Editing a minibinder against a Halobacteriovorax DUF306 protein

The target was a DUF306 domain-containing protein from Halobacteriovorax.

Target sequence: MKTILFITSIFLFSCATIKEAKNQNILGKWKVTNIQNVEIPKEVDSHFNFQMEDKLGGNSSCNNYFATYKVKGSEVMISQSGSTKKLCFGKLNNYEFLFFQSLPLVHRFETERNHLTLFSKEGKVLFKATRD

Starting minibinder, 74 residues: EEFDEDEYDFYKKYRFEYEGKTYTMYVYKKGNEYRAKVLHDGEYRYMYFKGPNGKIDTPYQYLKRKDIDVEEIE

Folding the sequences together gives this model.
Amino acid sequence: MKTILFITSIFLFSCATIKEAKNQNILGKWKVTNIQNVEIPKEVDSHFNFQMEDKLGGNSSCNNYFATYKVKGSEVMISQSGSTKKLCFGKLNNYEFLFFQSLPLVHRFETERNHLTLFSKEGKVLFKATRD
Amino acid sequence: EEFDEDEYDFYKKYRFEYEGKTYTMYVYKKGNEYRAKVLHDGEYRYMYFKGPNGKIDTPYQYLKRKDIDVEEIE
């Protein structure tokens, strides 16, 4: 009897720990490396900052943006509130267009060590990023 | 940055105000992609309008999205 209870307790503890590690920790700053099939150059400021109190901000590769987000398990919903509106020269307007085209399509996320992947409802990769 | 204008067809010319400056934008087109030269005070700056799937704002739509009043000129 005591031995069986001890084994059961170990299993429950281990299972809970694994689940939390898989589904947590979208919080913090992530440098965007890819938007869909486009690689974002390292020198381009494209990032997410997922903050406490459901606040998301960052840079779209050109303009600062502001949003809110909700997380439920591995699901994430993002609602853009606004952005700055400066002109984006060179290729920056292309990266910004992709960023804002892709952001409202995000429905799911995965984290693995210092990597973040954001997916559409259909499972298409929309963003890849690395923890900053 | 700079693009080879000989690869593109001239499309349209715009005038707009931005941050207290007057700009002239020369728009060039090849298929579904656009390139622009933006002139102010004798200096050209370049803009690229090509998405990975050919989907992107036109130069006109881009400026309107930035709340810039745009005039097409001759």

All structures and outcomes here were computed, with a prediction score rather than an experiment judging each design.

The first design changed binder Arg45 to Met and Lys50 to Ser. Arg45, on the fourth strand, had rested against target Phe89, while Lys50, in a loop, had hydrogen bonded through its backbone to target Asn94. The pair came out ahead in the prediction and became the working design. Both contacts survived, although binder Asp67 stopped packing against target Lys85. Methionine can supply a nonpolar surface much as arginine's stem does, but the contacts did not explain the gain.

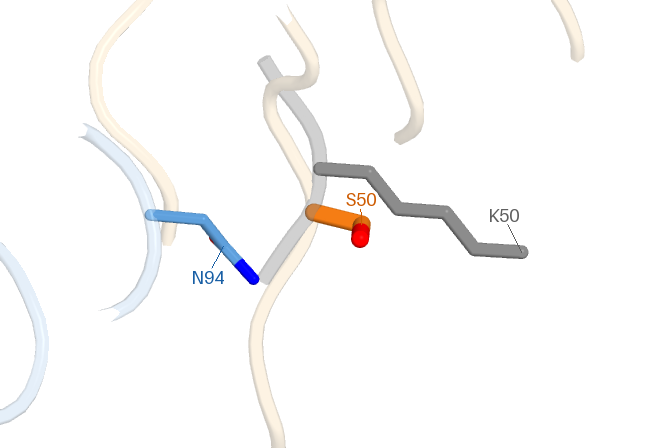
Binder Lys50 to Ser beside target Asn94, with the old side chain in gray, the new one in orange and the target in blue. These views use one predicted model apiece and draw its polar contacts as dashes; the text counts only contacts that most of the models share.

The next design changed binder Tyr46 to Gln and Lys66 to Met. Tyr46 had shared a backbone hydrogen bond with target Gly90. Lys66, on the helix, had touched target Lys85 and Lys86 and formed a salt bridge with target Glu96. This design ranked far lower and could not be placed reliably on the target. Methionine cannot form a salt bridge, which may have mattered, though either edit could have been responsible.

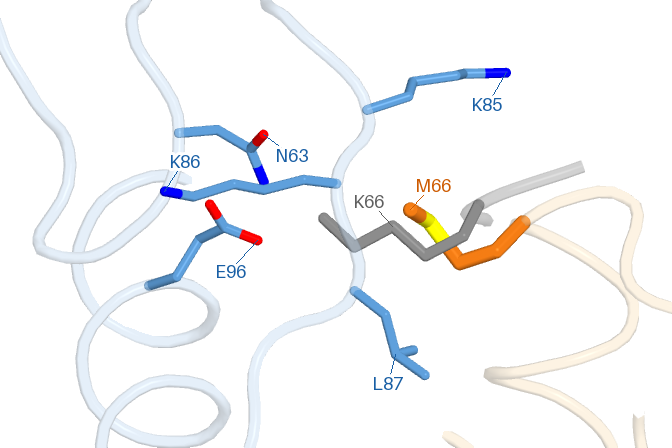
Binder Lys66 to Met, with target Asn63, Lys85, Lys86, Leu87 and Glu96.

In the loop after the binder's fourth strand, Phe49 was changed to Lys and Ser50 to Val. Phe49 had lain against target Asn93, and the backbone of Ser50 had bonded to target Asn94. The edits were predicted to be very harmful, leaving the binding arrangement uncertain. Trading a ring for a charge may have cost packing, and branched valine may have restricted the loop's shape.

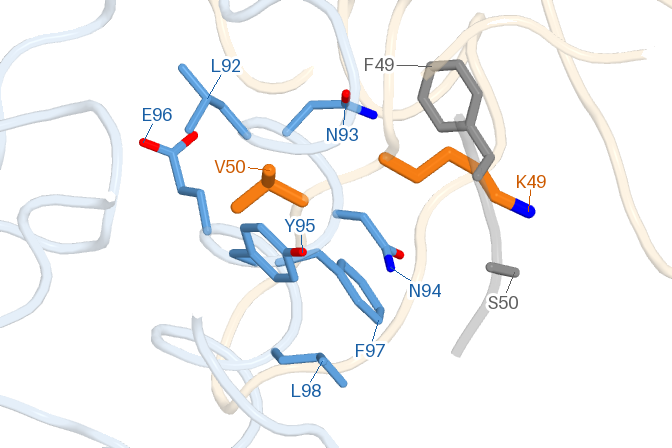
Binder Phe49 to Lys and Ser50 to Val, overlaid on the earlier pose, with target residues Leu92 through Leu98.

Binder Met25 to Phe was paired with Tyr48 to Phe. Met25, on the second strand, had no consistent target contact. Tyr48 had packed against target Gly90 and Lys91 and used its backbone to bond with target Gly90 and Asn93. The design came out behind, with no dependable model of the complex. The missing hydroxyl or a bulkier residue within the binder's fold could have contributed, but the two could not be separated.

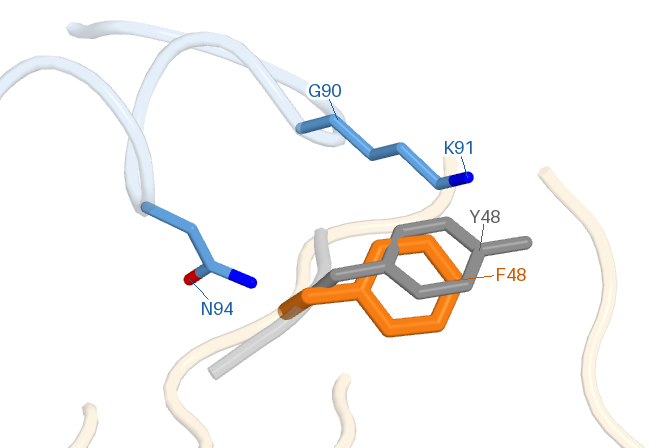
Binder Tyr48 to Phe, with target Gly90, Lys91 and Asn94.

Another design changed binder Met45 to Lys and Arg65 to Lys. Met45 had contacted target Phe89, whereas Arg65, on the helix, had only grazed target Lys85. The result was superior by the score, and both edits entered the working design. Each lysine did what its predecessor had done. Elsewhere, binder Ile56 gained packing against target Asn94 and binder Asp67 against target Lys85, while binder Phe49 left target Asn93. Arginine, methionine and lysine had now all reached target Phe89, suggesting that a long side chain sufficed for that contact, but the source of the gain was unclear.

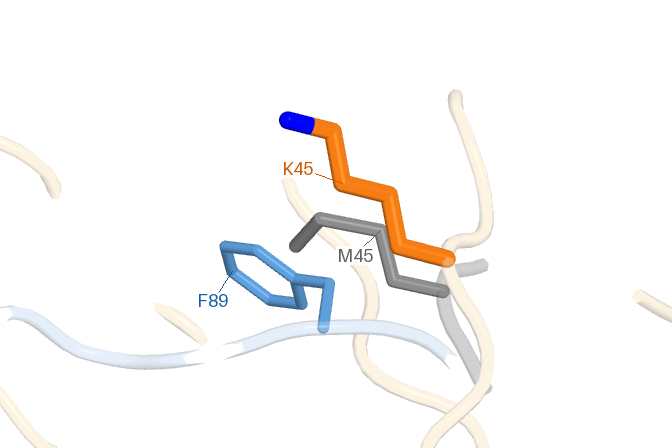
Binder Met45 to Lys beside target Phe89.

A single edit then changed binder Thr58 to Val, at a helix position with no stable contact to the target. It was predicted to be helpful and was carried forward. Val58 packed against target Phe97. Valine has nearly threonine's shape with a methyl in place of the hydroxyl, so it probably offered the ring a better nonpolar partner.

The wider interface also shifted. Binder Glu1 gained a salt bridge with target Lys91, and binder Met47 and Tyr48 gained packing against target Asn93 and Asn94, respectively. Tyr48 gave up its backbone bond to target Gly90 and its packing against target Lys91, and binder Pro52 left target Leu98.

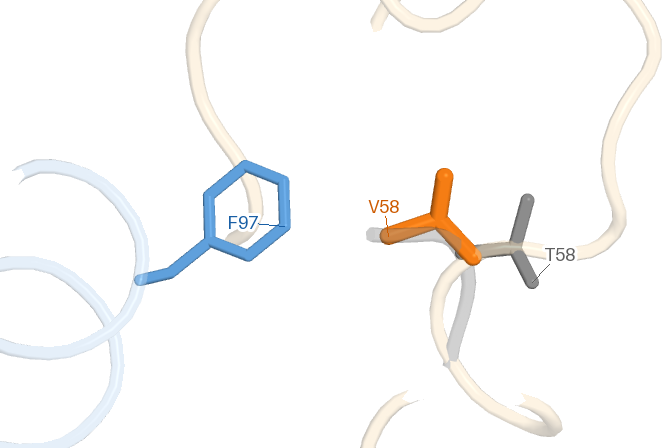
Binder Thr58 to Val beside target Phe97, with the old binder overlaid on the new pose.

Binder Lys66 to Arg was also tried alone. The lysine had bonded to the backbone of target Lys86, packed against target Lys86 and Leu87, and paired with target Glu96. The design ranked far lower. Arginine kept the hydrogen bond and salt bridge while packing against target Lys85 and Leu87. Farther away, binder Ser50 lost a hydrogen bond to target Asn94 and contact with target Leu98, and binder Asn53 left target Phe97. The larger charged group may have shifted the binder enough to loosen that loop. Conserving charge was not enough.

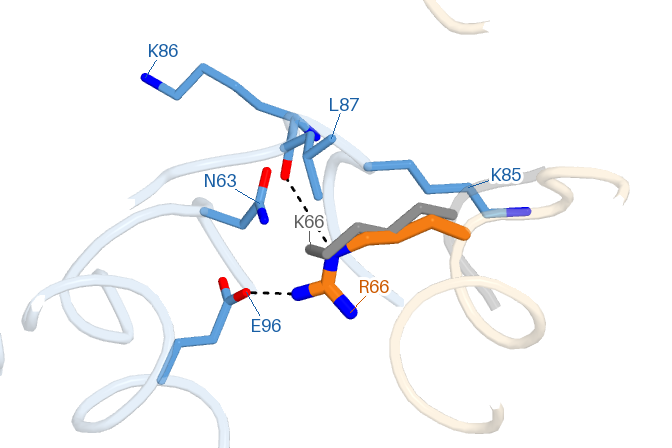
Binder Lys66 to Arg, with target Asn63, Lys85, Lys86, Leu87 and Glu96.

The following design changed binder Phe16 to Val and Phe49 to Arg. Phe16, on the first strand, had touched target Leu87, and Phe49 by then lay against target Phe97. The pair came out far behind in the prediction, and its position on the target was unresolved. Removing two rings plausibly deprived both hydrophobic target residues of packing partners.

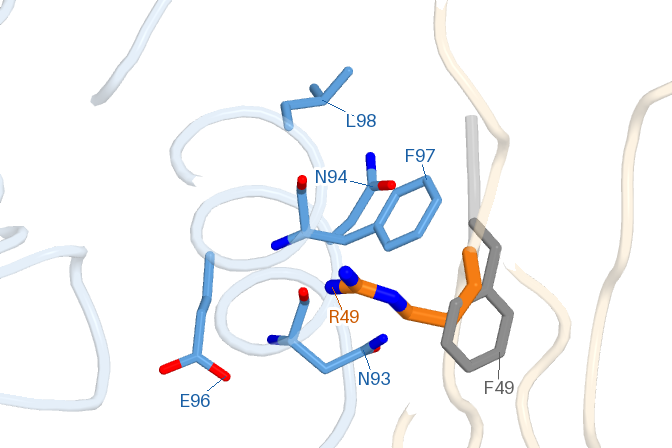
Binder Phe49 to Arg, overlaid on the earlier pose, with target Asn93, Asn94, Glu96, Phe97 and Leu98.

Binder Tyr18 to Arg came with Tyr46 to Leu. Tyr18 had both packed against target Leu87 and hydrogen bonded to its backbone, while Tyr46 had made the backbone bond to target Gly90. By the score, this design was greatly inferior. Leu46 kept its bond, but Arg18 bonded to the backbone of target Lys85 and abandoned Leu87. Binder Ser50 and Asn53 also lost contacts. Giving up Tyr18's double role was a plausible cause, although the leucine may have contributed.

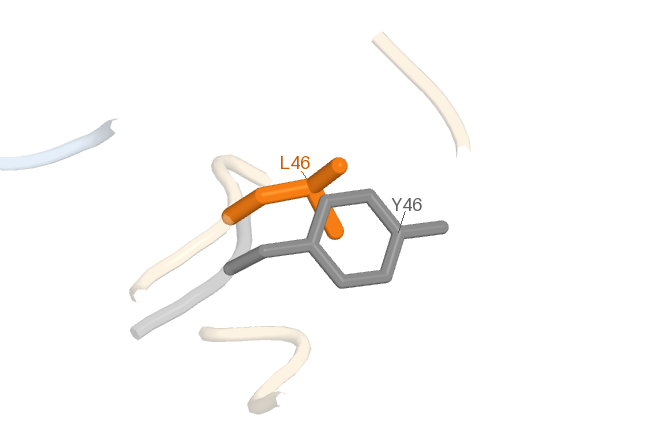
Binder Tyr46 to Leu, with no target residue near enough to be drawn.

In the loop after the binder's helix, Asp67 was changed to Asn and Ile68 to Asn. They had leaned on target Lys85 and Leu87, respectively. Together the edits were predicted to be very harmful. Asn67 only brushed target Lys85, Asn68 made no lasting contact, and among other shifts binder Val38 left target Phe89. Neutral, polar amides probably matched these partners less well than an acid beside a lysine and a hydrocarbon beside a leucine.

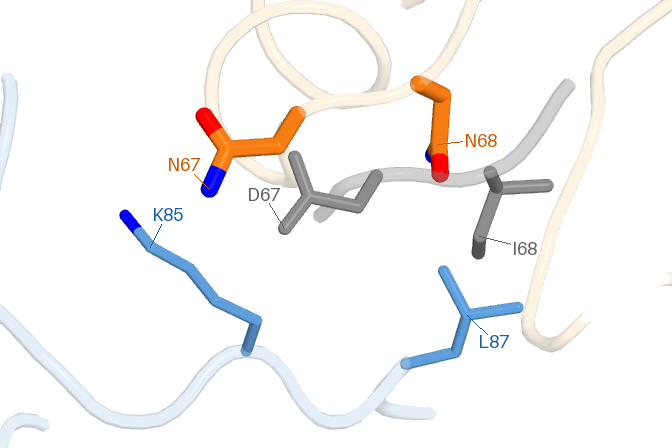
Binder Asp67 to Asn and Ile68 to Asn, with target Lys85 and Leu87.

On the binder's first strand, Phe16 to Ser was combined with Tyr18 to Trp. Both old rings had contacted target Leu87, and Tyr18 had bonded to its backbone. The combination ranked much lower than the working design. Ser16 had no steady partner on the target. Trp18 packed against target Lys86 and Leu87, but its hydrogen bond went to the backbone of target Lys85, and binder Glu1, Phe49 and Ser50 each lost a contact. One larger ring apparently could not stand in for the original two.

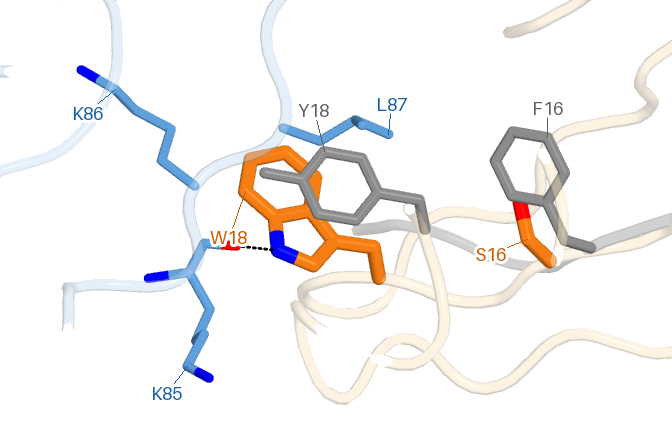
Binder Phe16 to Ser and Tyr18 to Trp, with target Lys85, Lys86 and Leu87.

The next design changed binder Met47 to Phe and Lys66 to Tyr. Met47 had touched target Phe89 and Asn93, and Lys66 had linked target Lys86, Leu87 and Glu96. It came out far behind. Phe47 kept both contacts and added target Leu87. Tyr66 lay against target Lys85 and hydrogen bonded to target Glu96, while binder Ser50 and Asn53 lost contacts. Losing lysine's salt bridge and its bond to the target backbone may have outweighed any added packing.

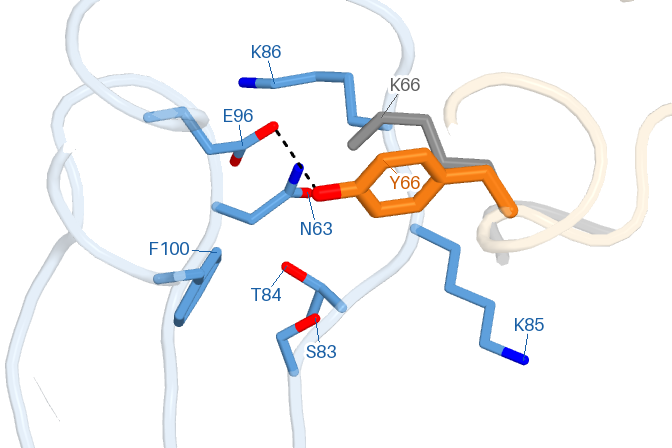
Binder Lys66 to Tyr, with target residues including Lys85, Lys86, Glu96 and Phe100.

Binder Val38, which had packed against target Phe89 from the third strand, was changed to Lys. This lone edit was predicted to be very harmful, and no trustworthy pose emerged. A long, charged side chain probably fitted poorly where a compact nonpolar one had met the ring. Lysine had been accommodated beside the same ring at binder position 45, so sharing a target partner did not make two positions equivalent.

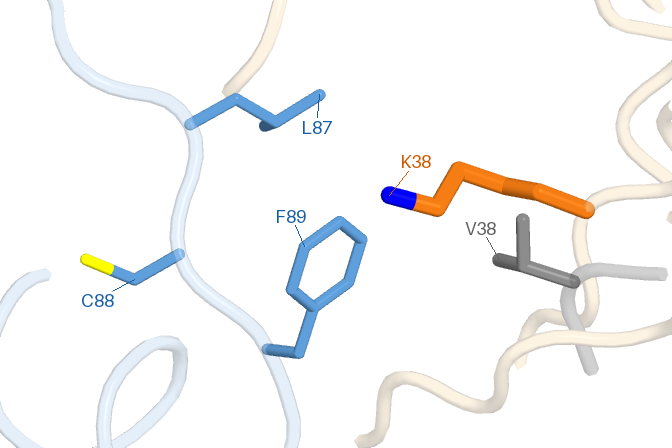
Binder Val38 to Lys, with target Leu87, Cys88 and Phe89.

Binder Glu1 to Asp was tried with Tyr62 to His. Glu1 had formed a salt bridge with target Lys91. Tyr62, on the helix, had packed against target Asn93 and Phe97 and bonded to target Glu96 and the Asn93 backbone. The design ranked lower. Asp1 scarcely reached target Lys91, and His62 made only a hydrogen bond to target Asn93. Both replacements were shorter and probably could not span the same distances.

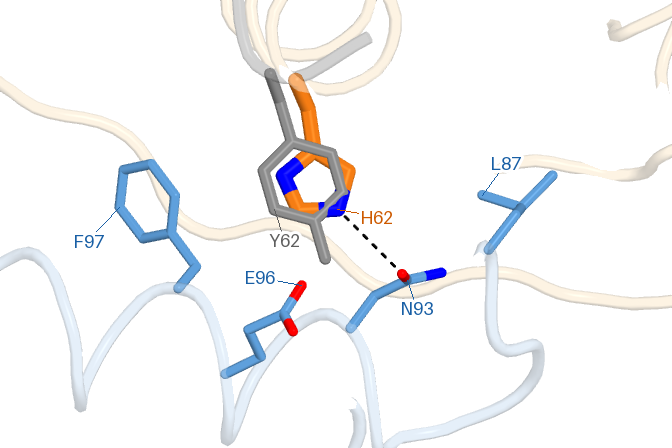
Binder Tyr62 to His, with target Leu87, Asn93, Glu96 and Phe97.

Two binder loop edits followed, Lys55 to Asp and Ile56 to Asp. Neither old residue held a persistent target contact at this stage. The pair came out ahead in the prediction and joined the working design. The aspartates made no regular contact either, and binder Glu1 lost its salt bridge with target Lys91, so the contacts did not account for the gain. Added negative charge might have suited the lysine-rich target site, or the aspartates might have favored a useful loop shape.

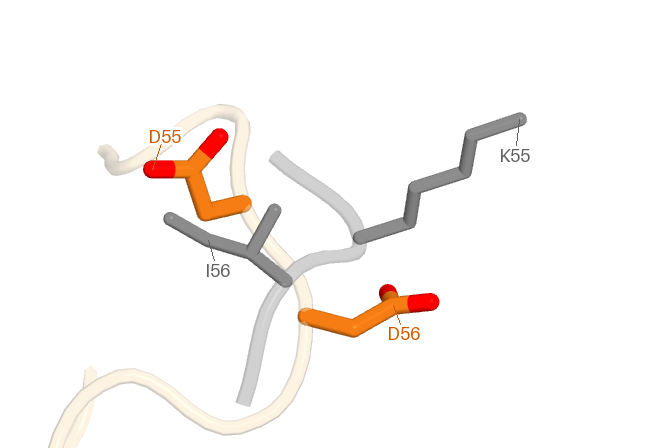
Binder Lys55 to Asp and Ile56 to Asp, with the old binder overlaid on the new pose and no target residue near enough to be drawn.

Binder Lys45 to Met was then combined with Phe49 to Ala. The old residues had rested on target Phe89 and Phe97, respectively. The result was far inferior by the score. Met45 still reached target Phe89, but Ala49 had no stable contact, and binder Ser50 lost its hydrogen bonding to target Asn94. Since Met45 had served in an earlier working design, the missing ring was the likelier cause, though it was not tested alone.

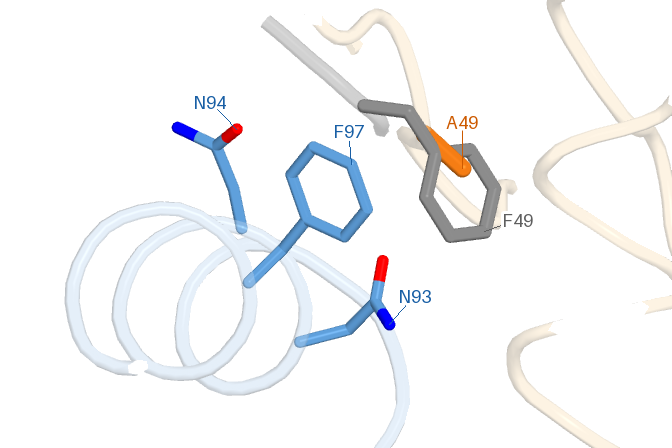
Binder Phe49 to Ala, with target Asn93, Asn94 and Phe97.

Another design changed binder Tyr62 to Ala and Ile68 to Tyr. Tyr62 had bonded to target Glu96 and packed against target Phe97, and Ile68 had touched target Leu87. The edits were predicted to be harmful. Ala62 hardly reached target Phe97, whereas Tyr68 kept the Leu87 packing and bonded to the backbone of target Lys85 and Leu87. Binder Tyr23 and Met47 also closed onto that leucine, but binder Tyr48 and Asn53 lost contacts with the target helix. Gains along the target loop seemingly did not repay losses along its helix.

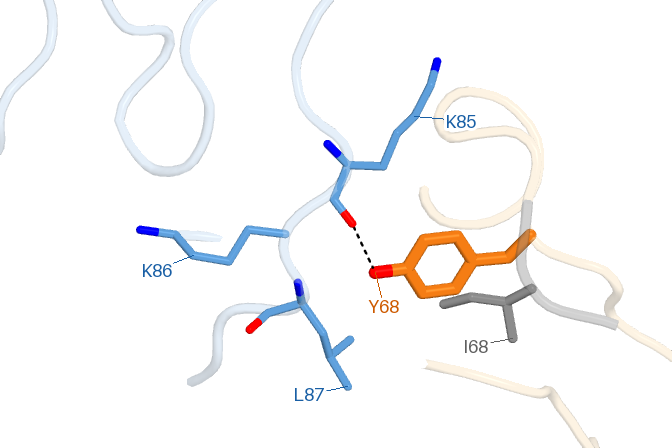
Binder Ile68 to Tyr, with target Lys85, Lys86 and Leu87.

Binder Tyr46 to Gln was next paired with Phe49 to Tyr. Tyr46 had made its backbone bond to target Gly90, and Phe49 had met target Phe97. This design ranked far lower. Both contacts persisted, but binder Asn53 lost its packing against target Phe97 and a hydrogen bond to target Gln101. The added hydroxyl may have disturbed the loop, or glutamine may have supported the strand less well. Contacts at the edited positions offered no explanation.

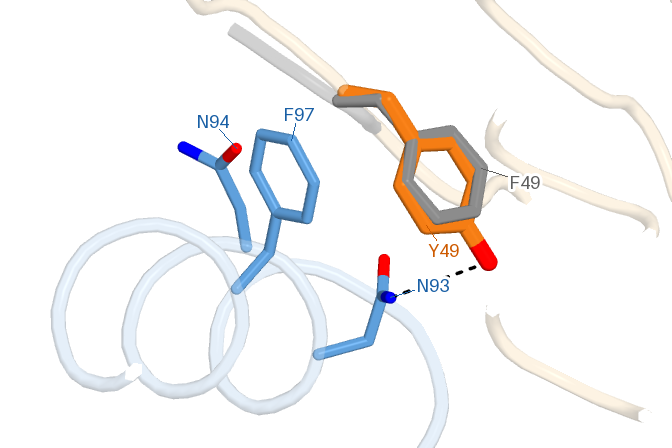
Binder Phe49 to Tyr, with target Asn93, Asn94 and Phe97.

Binder Leu39 to Tyr was tried with Lys66 to Tyr. Leu39, on the third strand, had no regular target partner, while Lys66 had engaged target Lys86, Leu87 and Glu96. The prediction put this design far behind. Tyr39 found no steady contact, and Tyr66 again touched target Lys85 and hydrogen bonded to target Glu96. Binder Asp67 and Ile68 stopped packing against target Lys85 and Leu87. As with the other replacements at position 66, lysine's combination of charge and slender shape appeared hard to match.

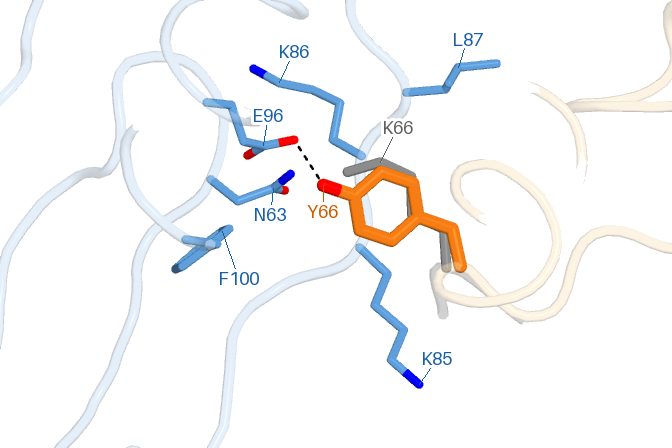
Binder Lys66 to Tyr, with target Asn63, Lys85, Lys86, Leu87, Glu96 and Phe100.

The best design overall was the working design that took up the two loop aspartates. Relative to the starting binder, it carried Arg45 to Lys, Lys50 to Ser, Lys55 to Asp, Ile56 to Asp, Thr58 to Val and Arg65 to Lys. It ranked far higher than the start, and its interface was predicted with confidence.

Final sequence: EEFDEDEYDFYKKYRFEYEGKTYTMYVYKKGNEYRAKVLHDGEYKYMYFSGPNGDDDVPYQYLKKKDIDVEEIE

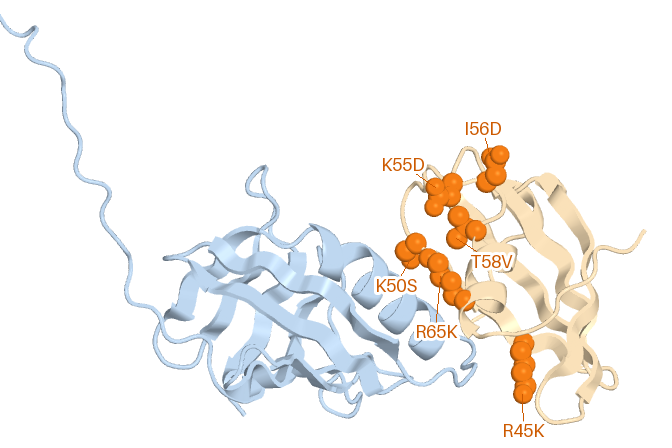
The whole final complex, with the target pale blue, the binder pale orange and side chains that differ from the start as orange spheres.

Taken together, the predictions favored a binder that covered three hydrophobic target residues at once: Leu87 and Phe89 in the loop, and Phe97 in the helix. For target Leu87, they favored binder Phe16, Tyr18, Leu63 and Ile68, with the tyrosine also bonding to the target backbone. Target Phe89 was met by nonpolar binder Val38 and Met47 and a long side chain at position 45. Target Phe97 was best served by binder Phe49, Tyr62 and the small nonpolar Val58, the only edit predicted to be helpful in isolation.

Around this packing, the predictions favored binder Lys66 reaching both target Glu96 and the Lys86 backbone, and acidic binder Asp67 beside target Lys85. The backbones of binder Tyr46, Tyr48 and Ser50 bonded to target Gly90, Asn93 and Asn94, respectively, while the small polar Ser50 and Asn53 added bonds to target Asn94 and Gln101. Aspartates at binder positions 55 and 56 were favored as a pair, without steady contact.

The clearest things to avoid in the binder were lysine at position 38 and arginine at position 66, each predicted to be very harmful alone. Paired edits argued less directly against replacing the aromatic residues at positions 16, 18, 46, 48, 49 and 62, or putting amides at 67 and 68. Many lower-ranked designs lost contacts at binder Ser50 or Asn53 even when edited elsewhere, so the predictions favored keeping that loop seated against the target helix.